Designing a nanobody against a WG repeat-containing protein

The target is a WG repeat-containing protein from Flavobacterium alkalisoli, possibly a single domain of it: MRNIFITTLVILSSAVGAQEKSNNKPENWIKVEKDGFTGYIDEFGQEIVPAIYDDITDFGIYCPDTAVVEKDGFIGLISLIDGNQVCKPQYESMNTSDKNPNGWIMVEKDGFYGFIDCNGQEVVKPIYSNIEIATENGTEQ

The starting binder is a nanobody of 115 residues: EVQLVESGGGLVQTGDSLRLSCAASGSISDIRAMAWFRQAPGKQRELVARVYRARPTTYADFAKVRFTISRDTAKQTVYLQMSSLRPEDTAVYYCAVDTLVQRYWGQGTQVTVSS

Structure prediction before any mutation:
């Protein structure tokens, strides 16, 4: 592991925008399935994330306050704060490698590659047929 | 650590058929897609075919007629059936496996098609 893994506890604490869900922390959400689709309810039974996703990652593992979702074979991001899509399901693949610059997620759309940040913003538009990331210890794709 | 292991490459003649396979050495949770790429000498790596769990299979134009991708989900294995091979199919063939957030690559298997 390179020094790309950054402890974000201080930064994320200042960005506590989970005001609507301050009493319903993500660890208190209950994963549910309906007809093979995944969603979440809160501890009071209220729907937070509708059961429309084929898959949802755990929150906070790859990006603070988000989870990666799949719907109809496309990949997007949802927010821990309100369960809403930060990035609609539109990408054919995502790669969260620690070799990516700035903690960006490599995305593929229509066979082209780019990067999004953890807020779902396309910081590098997916217009490149290939992206090569050079590292200090060698070249990897 | 999970490794993808390709097999089935080799030296064949124009017009021959060849079946590549690629299996994961350990468990990969929630495989979304499995794919074959190839890289000929001096060229960039290009998609050959990709099979998804939730989308239609994708083929490169050069592969649509002559190649068939398939998978065995229980064995975490992807196959590429290649027929009517031509010298321009000579390349290192790589398998790839995608989860929601990560792509795994194999080491590659050489396919050489002689005249």
């Amino acid at each position: 592991m390179r020094n790309i893994f950054i402890t974000t506890l201080v930064i994320l604490s200042s960005a506590v925008g989970a005001q609507e869900k301050s009493n319903n922390k993500p660890e208190n959400w209950i994963k549910v399935e309906k007809d093979g689709f995944t969603g979440y309810i809160d501890e009071f039974g209220q729907e937070i994330v509708p059961a429309i996703y084929d898959d949802i990652t755990d929150f906070g593992i790859y990006c603070p306050d988000t989870a990666v979702v799949e719907k109809d074979g496309f990949i997007g991001l949802i927010s821990l704060i309100d369960g809403n899509q930060v990035c609609k399901p539109q990408y054919e693949s995502m790669n969260t490698s620690d070799k990516n610059p700035n903690g960006w997620i490599m995305v593929e759309k229509d066979g082209f590659y780019g990067f999004i940040d953890c807020n779902g913003q396309e910081v590098v538009k997916p217009i490149y047929s290939n992206i090569e990331i050079a590292t200090e210890n060698g070249t990897e794709q | 650590e999970v490794q993808l292991v390709e097999s089935g490459g080799g030296l064949v003649q124009t017009g021959d058929s060849l079946r590549l396979s690629c299996a994961a050495s350990g468990s990969i949770s929630d495989i979304r897609a499995m794919a074959w790429f190839r890289q000929a000498p001096g060229k960039q790596r290009e998609l050959v075919a990709r099979v998804y769990r939730a989308r239609p299979t994708t083929y490169a134009d050069f592969a649509k007629v002559r190649f068939t991708i398939s998978r065995d989900t229980a064995k975490q294995t992807v196959y590429l059936q290649m027929s009517s091979l031509r010298p321009e199919d000579t390349a290192v063939y790589y398998c790839a496996v995608d989860t929601l957030v990560q792509r795994y690559w194999g080491q590659g298997t050489q396919v050489t098609v002689s005249s």

Numbering runs sequentially along each chain, with no antibody scheme. Nothing here is measured: all structures and effects on binding are computed.

The site lies mostly on the target's strands. It mixes acidic residues (Asp54, Asp55, Glu70, Glu92, Glu108) with hydrophobic ones (Phe59, Val68, Phe74, Ile75), and the nanobody reaches it with all three binding loops, CDR1 to CDR3. Each variant is made from, and compared with, the best binder so far, called the parent.

1. Arg32 to Leu in CDR1, with Val101 to Ile in CDR3, gives a variant that is predicted to bind less favorably than the parent. In the parent, Arg32 forms a salt bridge with target Glu70, lies against Ile75 and hydrogen-bonds to the backbone of Gly73 and Glu92, while Val101 rests on target Val68. The variant cannot be placed reliably, and neither mutation can be blamed alone.

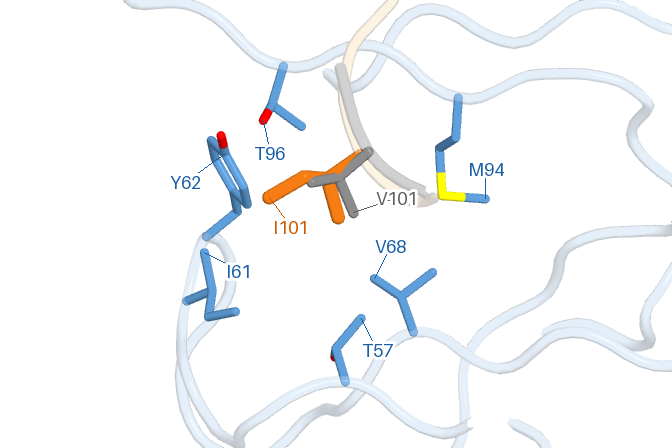
Val101 to Ile, with the old side chain gray, the new one orange, and target residues including Val68 and Thr96 blue. These views use one predicted model apiece and draw its polar contacts as dashes; a bond that most other predictions lack is treated as absent in the text.

2. As a result of Asp98 to Ser and Arg103 to Gly, both in CDR3, much predicted affinity is lost. Asp98 only grazes target Ser93, whereas Arg103 pairs with target Glu108. Losing that salt bridge is a plausible cause, but the mutations come together and the new contacts are uncertain.

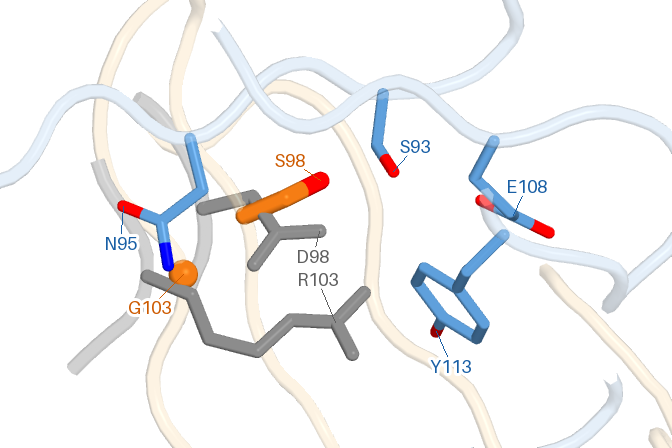
Arg103 to Gly and Asp98 to Ser, near target Ser93, Asn95, Glu108 and Tyr113.

3. The computed affinity of the Val101 to Leu variant comes out behind the parent's. Valine touches target Val68 while its backbone hydrogen-bonds to target Thr96. No dependable structure emerges with leucine, but a longer side chain may fit poorly where the backbone is held so close.

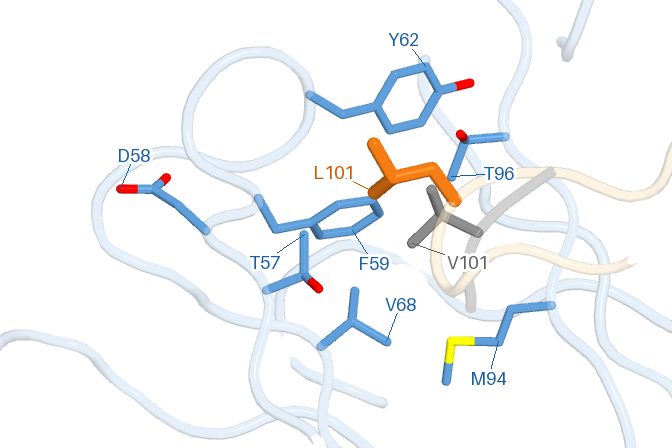
Val101 to Leu, among target Phe59, Tyr62, Val68 and Thr96.

4. For Leu100 to Lys in CDR3, the prediction is a large loss of affinity. Leucine nestles against target Asp55, Val68, Glu70 and Ile75. Lysine might seem suited to those acids, yet the variant has no well-defined binding position. A likely reason is the cost of burying a charge beside Val68 and Ile75.

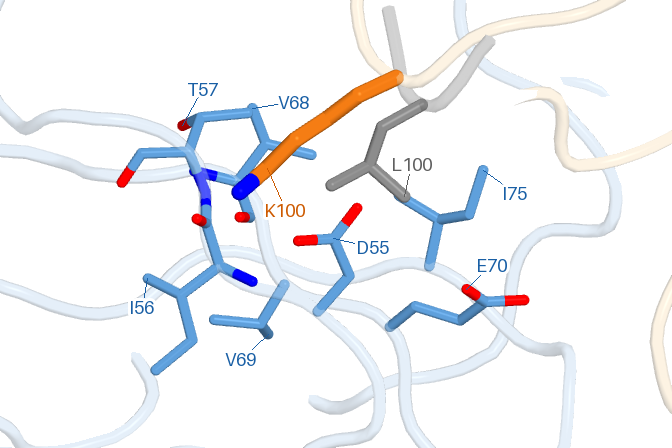
Leu100 to Lys, laid onto the parent's pose beside target Asp55, Val68, Glu70 and Ile75.

5. With Arg32 to His, the nanobody is expected to rank alongside the parent, which is kept. Histidine trades the salt bridge with target Glu70 for a hydrogen bond and loses arginine's bonds to the target backbone, but its ring lies against Glu70, Gly73 and Ile75. The salt bridge therefore seems replaceable.

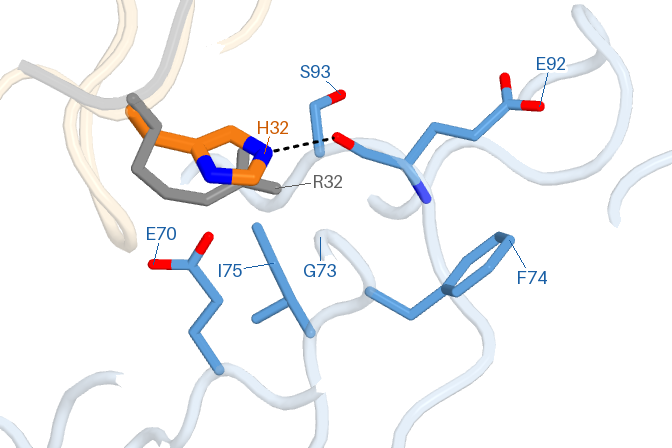
Arg32 to His, facing target Glu70, Gly73, Ile75 and Glu92.

6. In simulations of the complex, the Arg32 to Phe variant is predicted to bind more favorably than the parent. Phenylalanine gives up the salt bridge and hydrogen bonds, and covers target Glu70, Gly73 and Ile75. Glycine has no side chain, so a flat ring can approach closely, and such packing apparently outweighs the lost polar contacts. This variant becomes the parent.

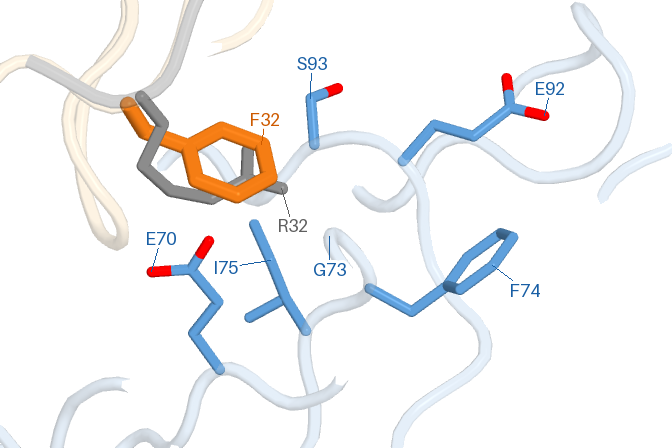
Arg32 to Phe, facing target Glu70, Gly73, Ile75 and Glu92.

7. As a result of Ala54 to His in CDR2, a great deal of predicted affinity is gained. Alanine scarcely reaches target Glu70 and Gly73. Histidine presses against target Asp54 and Glu70 and hydrogen-bonds to the latter, so it probably fills unused space with a group that suits the acids. His54 is carried forward.

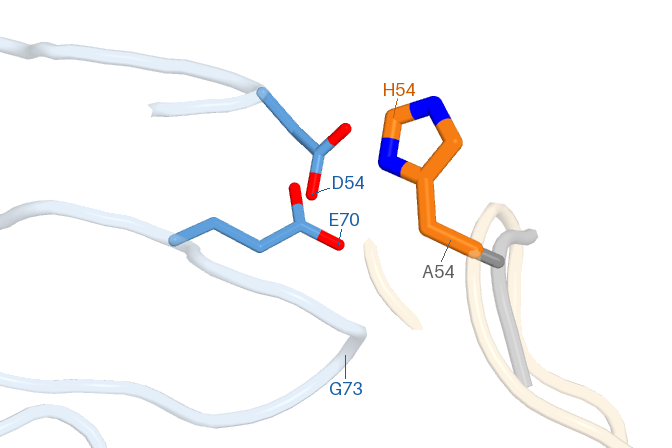
Ala54 to His, beside target Asp54, Glu70 and Gly73.

8. The modelled affinity of the Val101 to Thr variant comes out about even with the parent's. Threonine keeps the contact with target Val68 and the backbone bonds to Thr96. It loses a contact that valine now makes with target Phe59, and binder Arg103 loses a backbone hydrogen bond to target Asn95. Threonine is shaped like valine and leucine is not, so shape may matter more here than hydrophobicity. Valine stays.

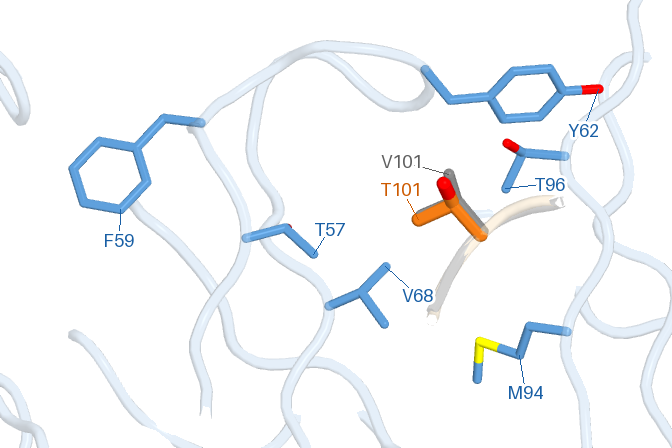
Val101 to Thr, among target Phe59, Val68, Met94 and Thr96.

9. For Arg55 to Glu in CDR2, the predicted outcome is a steep fall in affinity. Arginine lies along target Gly73 and Phe74 without forming a salt bridge. Glutamate's placement is unresolved, but it offers less surface for packing and may be repelled by this acidic site.

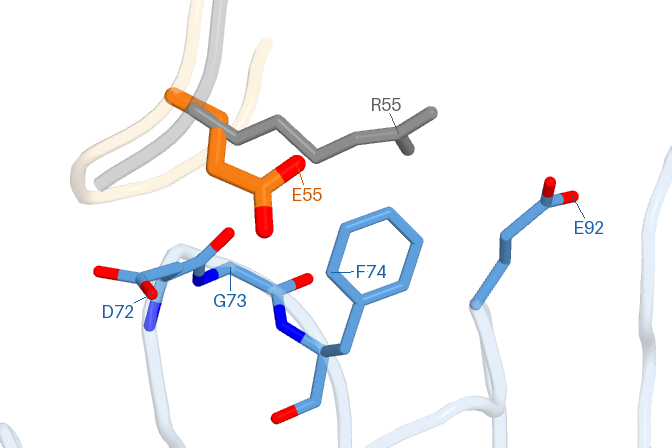
Arg55 to Glu, laid onto the parent's pose near target Asp72, Gly73, Phe74 and Glu92.

10. With Gln102 to Asn in CDR3, the binder is predicted to rank about level with the parent. A backbone-to-backbone hydrogen bond with target Met94 gives way to a hydrogen bond with Thr96. The exchange appears roughly neutral, and the parent is unchanged.

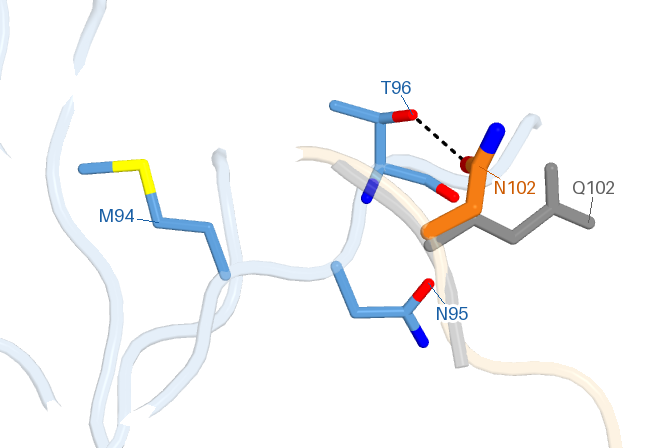
Gln102 to Asn, beside target Met94, Asn95 and Thr96.

11. Tyr52 to Phe in CDR2, with Gln102 to Ile, gives a variant that is expected to bind more favorably than the parent. Either ring at position 52 only brushes target Glu92. Ile102 loses the backbone bond to target Met94 and lightly touches Met94, Asn95 and Thr96. These contacts do not explain the gain, though a new salt bridge from binder Arg50 to target Glu92 may contribute. Neither mutation can be credited alone, and both pass into the parent.

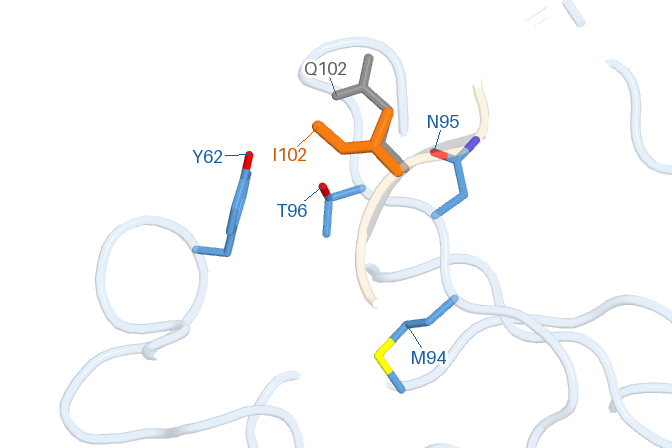
Gln102 to Ile, near target Tyr62, Met94, Asn95 and Thr96.

12. Arg50 to Gly in CDR2, together with Leu100 to Pro, results in a large loss of computed affinity. Glycine cannot make Arg50's salt bridges with target Glu92 and Glu108. Proline constrains the backbone and is unlikely to match leucine's fit against target Val68 and Ile75. Either change could be responsible, and the variant yields no trustworthy complex to inspect.

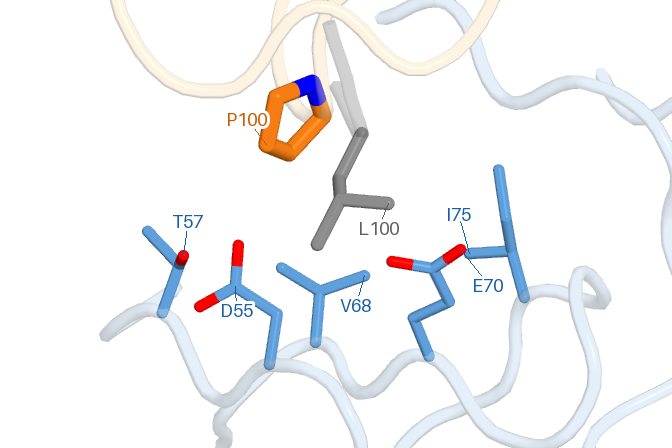
Leu100 to Pro, laid onto the parent's pose beside target Asp55, Val68, Glu70 and Ile75.

13. The predicted affinity of the Arg103 to Glu variant comes out far behind the parent's. Arg103 by now has a salt bridge to target Glu108, a hydrogen bond to Tyr113 and a backbone bond to Asn95. The variant's arrangement is uncertain, but reversing the charge presumably turns attraction to Glu108 into repulsion.

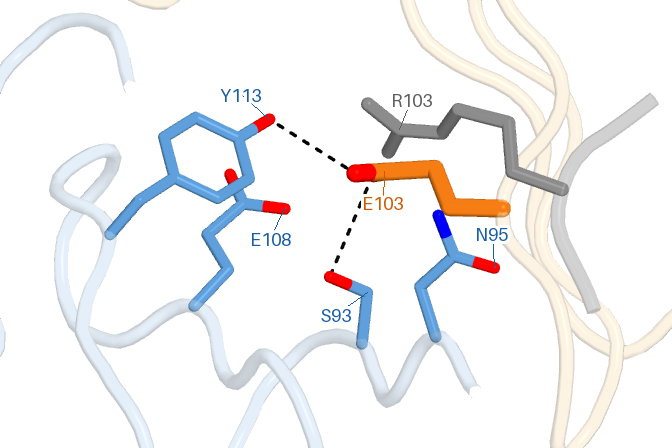
Arg103 to Glu, near target Asn95, Glu108 and Tyr113.

14. For Arg103 to His, the model predicts a large drop in affinity. Histidine rests on target Asn95 and makes none of arginine's polar contacts. Binder Arg50 also loses its bridge to target Glu92, and binder Val101 its backbone-to-backbone bond with target Thr96. Avoiding a negative charge is evidently not enough, and the position seems to need arginine's reach and positive charge.

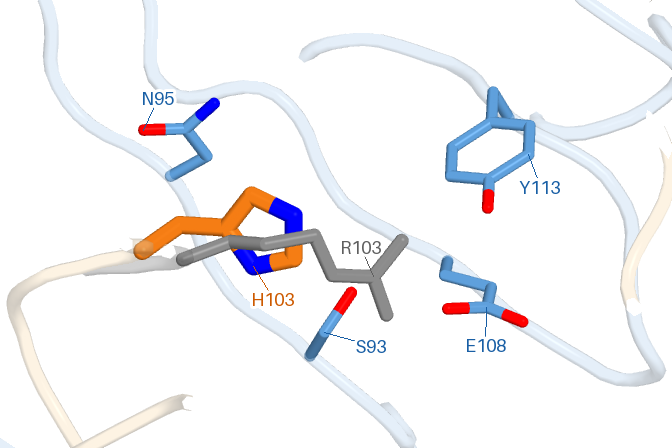
Arg103 to His, near target Asn95, Glu108 and Tyr113.

15. With Phe32 to His, the binder is expected to rank below the parent. Histidine still touches target Gly73 and Ile75, replaces packing against Glu70 with a hydrogen bond, and bonds to the backbone of Glu92. This agrees with variants 5 and 6: polar contacts here may not repay the cost of shedding water. Phe32 stays.

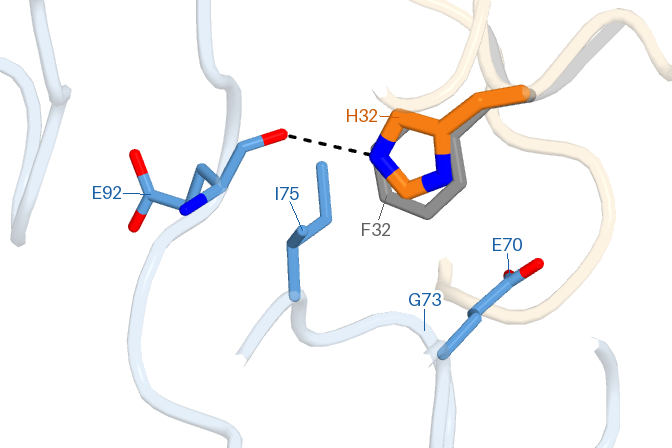
Phe32 to His, facing target Glu70, Gly73, Ile75 and Glu92.

The best design overall is variant 11, which carries Arg32 to Phe, Tyr52 to Phe, Ala54 to His and Gln102 to Ile. It is predicted to bind far better than the starting nanobody, and its interface is modelled with confidence.

Its sequence is: EVQLVESGGGLVQTGDSLRLSCAASGSISDIFAMAWFRQAPGKQRELVARVFRHRPTTYADFAKVRFTISRDTAKQTVYLQMSSLRPEDTAVYYCAVDTLVIRYWGQGTQVTVSS

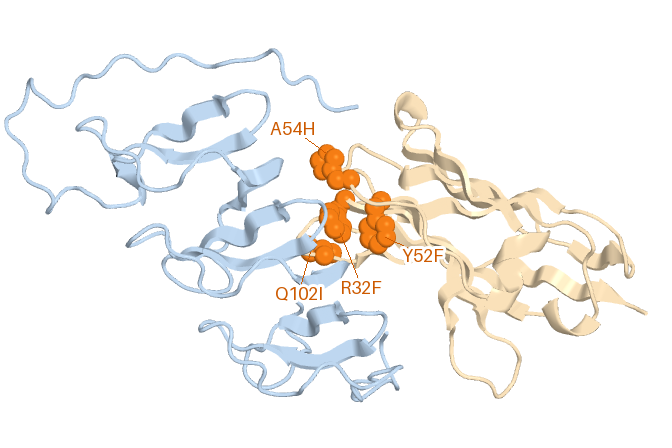
The whole final complex, with the target pale blue, the binder pale orange and the side chains that differ from the start as orange spheres.

The predictions favor a binder that covers this target's hydrophobic patch and meets its acids with arginines. Around target Val68 and Ile75, that means a nonpolar aromatic ring at binder position 32, leucine at 100, and a small branched residue, valine or threonine, at 101, where the backbone bonds to target Thr96. At binder position 54 they favor histidine, which both packs and hydrogen-bonds to target Glu70.

Among the arginines, the evidence is strongest for Arg103, paired with target Glu108, and Arg55, lying on target Phe74. Arg50 bridges to target Glu92 and Glu108, and Arg53 to target Asp55 and Glu70, though neither is tested alone. Position 102 appears tolerant, and Phe52 and Ile102 are supported only as a pair. The changes to avoid are acids at 55 or 103, histidine at 103, lysine at 100 and a bulkier side chain such as leucine at 101.